A tryptophan sits in a loop near the end of our target's chain, beside a surface made of strands, a stretch of helix and a long N-terminal loop. The target is large ribosomal subunit protein mL45 from Acetobacteraceae, or possibly one domain of it.

Here is its sequence: MRTIDRNFDPQHFLNGAEAAFRMIVGAFAAGDRTVLRPLLSDDTYRSFESAITGRETAEETQRSEIRSIEGLTIEDAALSGTMAAITLRIVSDQVAETLGRDGRPVAGADAVAELTDIWTFERDLAQPDPAWRLSAARSG

And here is the 80-residue minibinder we start from: SRVVVEADGVFGDADEVRSGEAPDLEDALEQIAAENPRLRPLDSLTVPGRADGEPAEILLVEARDPDGRNWLFFFFLVPQ

Every structure we discuss is a computed prediction, and every outcome is an assessment of that modelled interface rather than a measurement.

At the outset, the binder's second strand pairs with the backbone of target A77 and L79, while a binder loop lies against that tryptophan, W132.

We begin on the second strand with V47F, replacing a valine that rests against target I74, D76 and A77. The result is a large predicted loss. The binder can no longer be placed reliably, probably because a phenyl ring is too bulky for the space beside the paired strands.

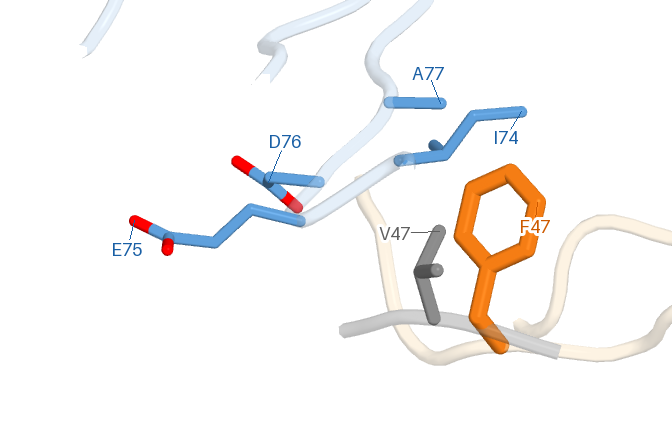
V47F beside target I74, E75, D76 and A77, with the old side chain gray, the new one orange and the target's residues blue. Throughout, dashed lines are the polar contacts of just the one model drawn; the discussion ignores those that don't recur across predictions.

Next comes L42V/G49I/D52N. Binder L42 lies against target H12, G49 grazes target D76 and A77, and D52, in the loop after the strand, hydrogen-bonds to the target backbone at L79 and G81. This variant scores far below the start. It has no dependable pose; isoleucine may crowd the strand pairing where glycine fits, but we cannot separate the three changes.

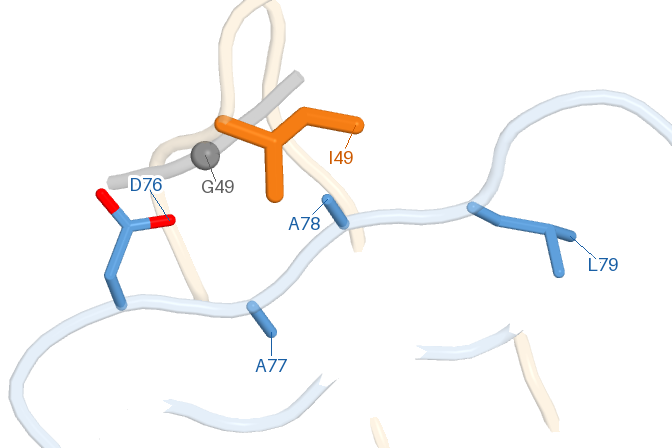
G49I, laid onto the earlier pose, with target D76, A77, A78 and L79.

Now take A7S/V10L/F74L. In the binder's first loop, A7 has no lasting contact and V10 touches target F121 and W132, while F74, on the fourth strand, meets target A84, I86 and W132. Together they give a predicted gain, and this becomes the working design. The binder shifts: L10 reaches target A20, L39 and W132, L74 meets target L79, and S7 stays free. Binder L45 also picks up target F8, though a little contact is lost elsewhere. The leucines may fit these nonpolar patches better, but the credit belongs to the set.

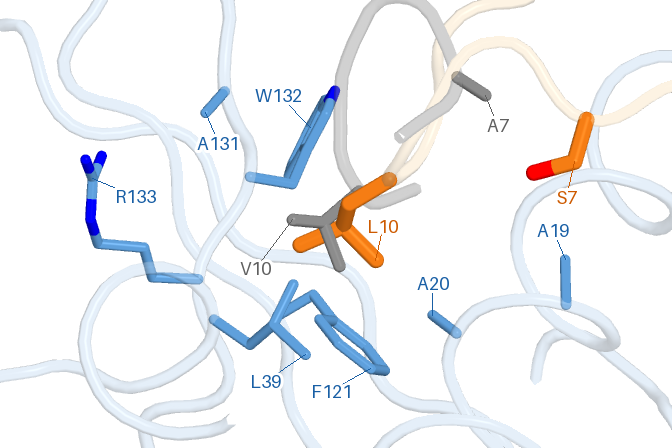
V10L and A7S, with target residues including A20, L39, F121 and W132.

From there we try S7I/R50L/A51F. Binder S7 has no steady partner, R50 pairs its backbone with target A77 and L79, and A51 only brushes that same L79. The combination is expected to hurt, so we leave it behind. I7 now reaches target A20 and L39, F51 leans on target L79, and L50 keeps the backbone bonds. But the pose moves, taking binder S19 and L74 off target L79, and binder V17 off target W132. The new packing seems to displace more useful packing.

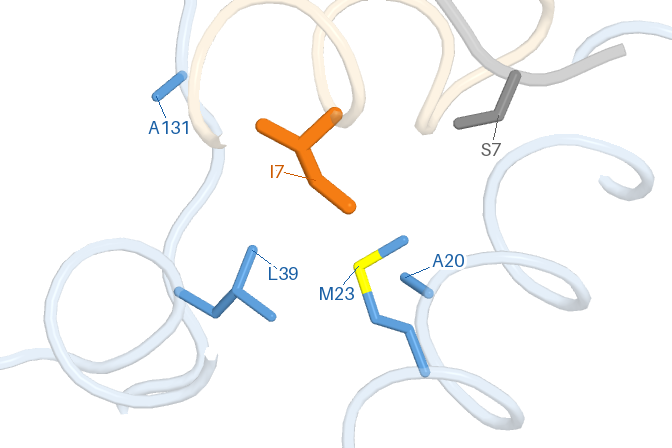
S7I, with the old binder laid onto the new pose, near target A20, M23, L39 and A131.

R50V alters just that arginine, whose backbone bonds to target A77 and L79. It is predicted to be very harmful, and no convincing complex forms. Valine could make the same backbone bonds, as leucine does, so the contacts do not explain this.

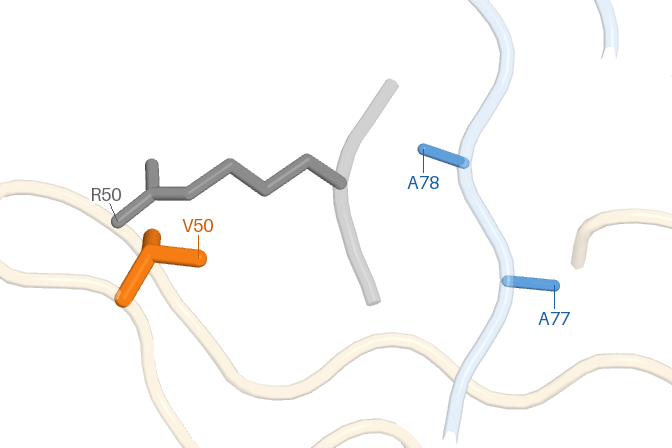
R50V, laid onto the earlier pose, beside target A77 and A78.

Earlier on the same strand, L45R replaces a leucine nestled against target F8 and I74. We get a large predicted loss. The binder's position becomes uncertain, plausibly because a long, charged side chain is a poor partner for those oily residues.

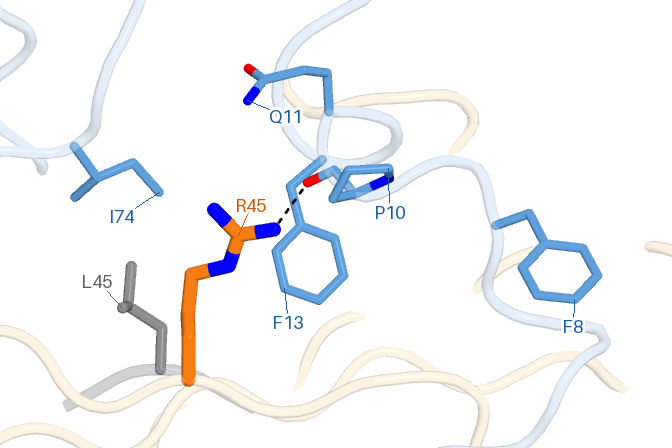
L45R among target F8, P10, Q11, F13 and I74.

Next door, S44M swaps out a serine that hydrogen-bonds to the backbone of target D5. This step scores below the working design. Methionine finds no steady partner, and the pose shifts, trading contacts around target A17, F121 and R123. A small polar residue probably suits the target's N-terminal loop better.

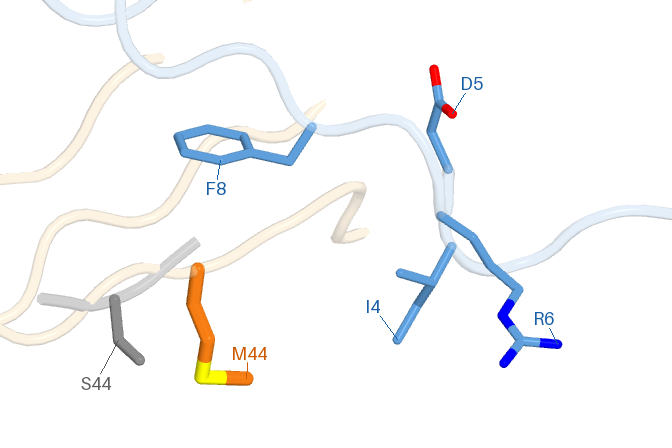
S44M next to target I4, D5, R6 and F8.

D13L/D15F/D52S changes three aspartates in the binder's loops. D13 skims target H12, D15 uses its backbone to bond to target R123, and D52 holds the target backbone at L79 and G81. The set is expected to hurt badly, with no trustworthy pose. Both variants that alter D52 fare this way, which hints that it matters, though neither changes it alone.

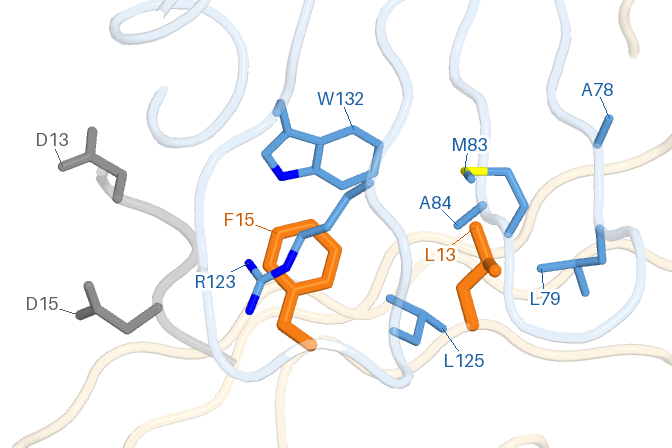
D15F and D13L, laid onto the earlier pose, with target residues including L79, R123, L125 and W132.

With L45Y we return to the leucine against target F8 and I74. The variant falls far below the working design, and the model cannot settle on a placement. Tyrosine and arginine are both larger and more polar than leucine, so size, polarity or both may be the trouble.

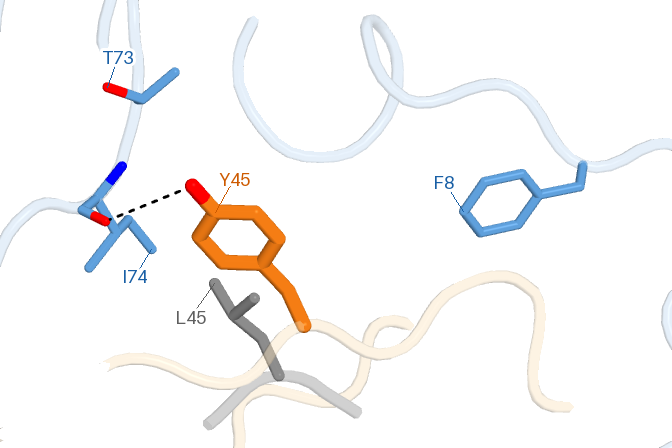
L45Y with target F8, T73 and I74.

R50F puts an aromatic ring on the residue paired with target A77 and L79. The predicted loss is large, and the complex is poorly defined. Every replacement tried here is nonpolar and scores lower, although leucine comes with other changes. Perhaps arginine's polarity matters, but the backbone contacts cannot tell us.

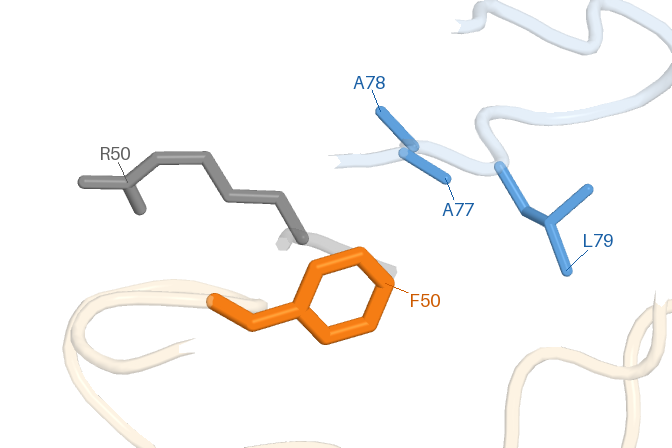
R50F, laid onto the earlier pose, alongside target A77, A78 and L79.

On the binder's first strand, G20D replaces a glycine that just grazes target L79. This is predicted to be harmful. Aspartate makes no lasting contact, while binder V47 regains target I74. Neither explains the drop, which might reflect a backbone shape that favors glycine.

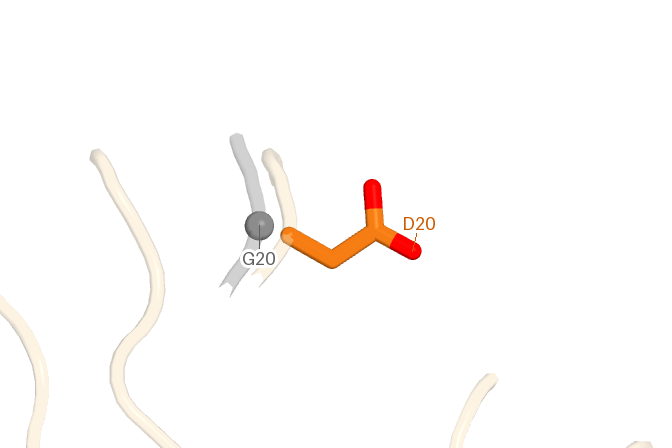
G20D, with no target residue near enough to draw.

Consider L10D/S44I/L45T. Binder L10 touches target A20, L39 and W132, S44 bonds to the backbone of target D5, and L45 covers target F8 and I74. These changes score far below the working design, leaving no reliable pose. Two hydrophobic contacts and a hydrogen bond are disturbed at once, and any of them could be responsible.

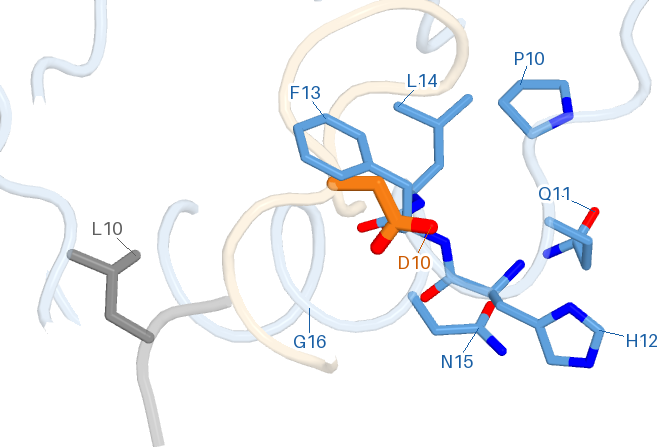
L10D, laid onto the earlier pose, with target residues P10 through G16.

E16W changes a first-strand glutamate that has no regular contact with the target. It brings a large predicted loss. No clear arrangement emerges, and the contacts offer no reason; a big exposed ring may disturb the binder's own surface.

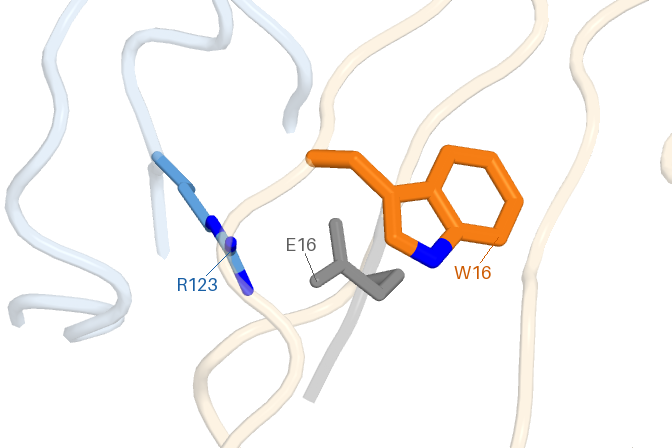
E16W, laid onto the earlier pose, near target R123.

On the fourth strand, F76E replaces a phenylalanine that by now only brushes target L79. Here the predicted gain is large, and we carry the change into the working design. Glutamate touches that leucine just as lightly, but the pose shifts. Direct contact does not account for the gain; possibly an underused ring is better replaced by a side chain comfortable in water.

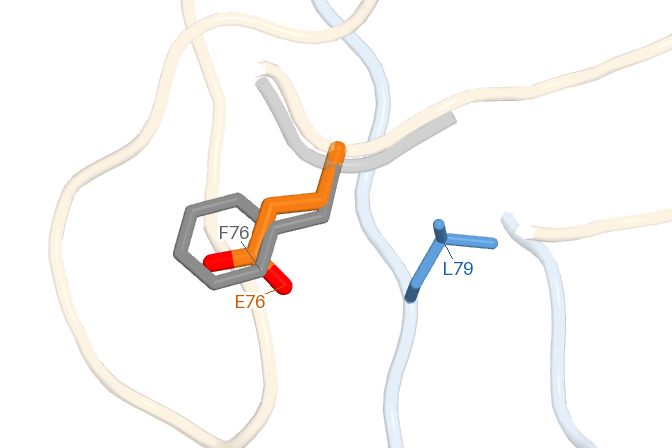
F76E beside target L79.

Then we have L10Y/E62G/L74E. In the current pose, binder L10 rests on target W132, third-strand E62 lies against target H12 and bonds to the backbone of target F13, and L74 meets target L79. The trio is predicted to be very harmful, and the binder has no assured position. Glycine gives up a side chain that can accept hydrogen bonds, glutamate brings charge to a nonpolar contact, and tyrosine adds bulk, so each is a suspect.

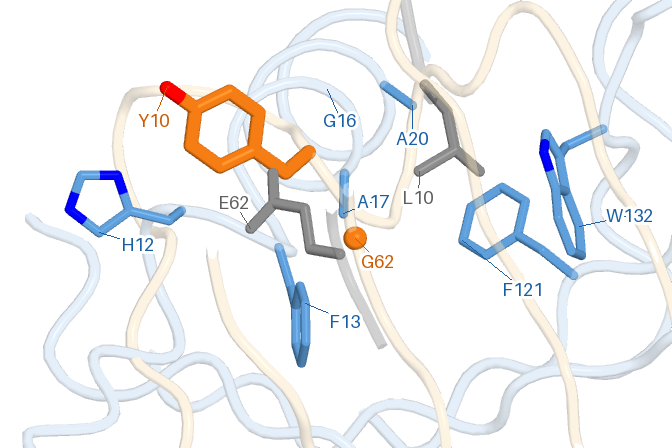
L10Y and E62G, laid onto the earlier pose, with target residues including H12, F13 and W132.

Back in the first loop, F11D replaces a phenylalanine lying against target W132. The change is expected to help, and we keep it. Aspartate has no steady partner, but binder S44 now makes backbone-to-backbone bonds with target D5, N7 and F8. Releasing the ring may let the binder settle along the target's N-terminal loop.

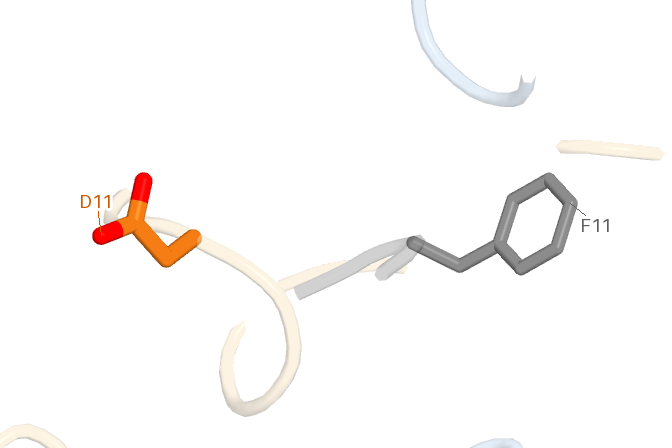
F11D, with the old binder laid onto the new pose and no target residue close enough to show.

The best design of the series therefore carries A7S/V10L/F11D/F74L/F76E. It scores far above the start, and its interface is predicted with confidence.

Its sequence is: SRVVVESDGLDGDADEVRSGEAPDLEDALEQIAAENPRLRPLDSLTVPGRADGEPAEILLVEARDPDGRNWLFLFELVPQ

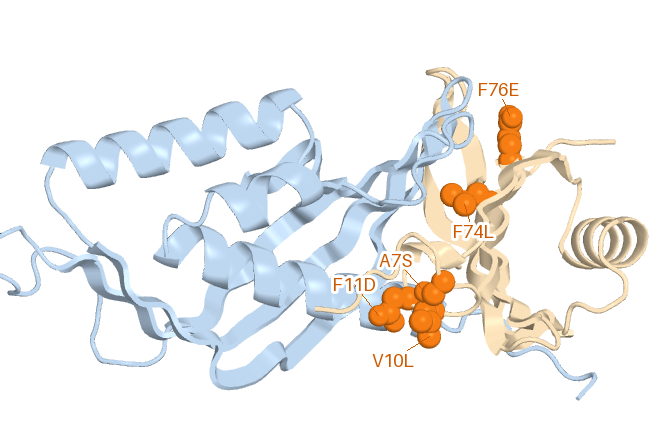
The whole final complex, with the target pale blue, the binder pale orange and the side chains that differ from the start as orange spheres.

So what does this target want? The predictions favor a binder strand that offers backbone hydrogen bonds at both ends: L42 and S44 to the target's N-terminal loop, and P48, R50 and the adjoining D52 to target A77 and L79. Along it, they favor a small polar serine at 44, leucine at 45 against target I74, and compact valine at 47 against target D76 and A77, with arginine kept at 50 and, less certainly, glycine at 49 and aspartate at 52.

Around that strand, the favored model uses aliphatic side chains at binder 58, 60, 72 and 74 to cover target P10, F13, I74, L79 and I86. Binder V17 meets target W132, and glutamate at binder 62 bonds to the target backbone from Q11 to F13.

The predictions discourage extra bulk at binder 45 and 47, charge at 45, and nonpolar replacements at 44 and 50. And at binder 11, 16 and 76, which make little or no contact in the final model, they prefer an acidic side chain to an aromatic ring.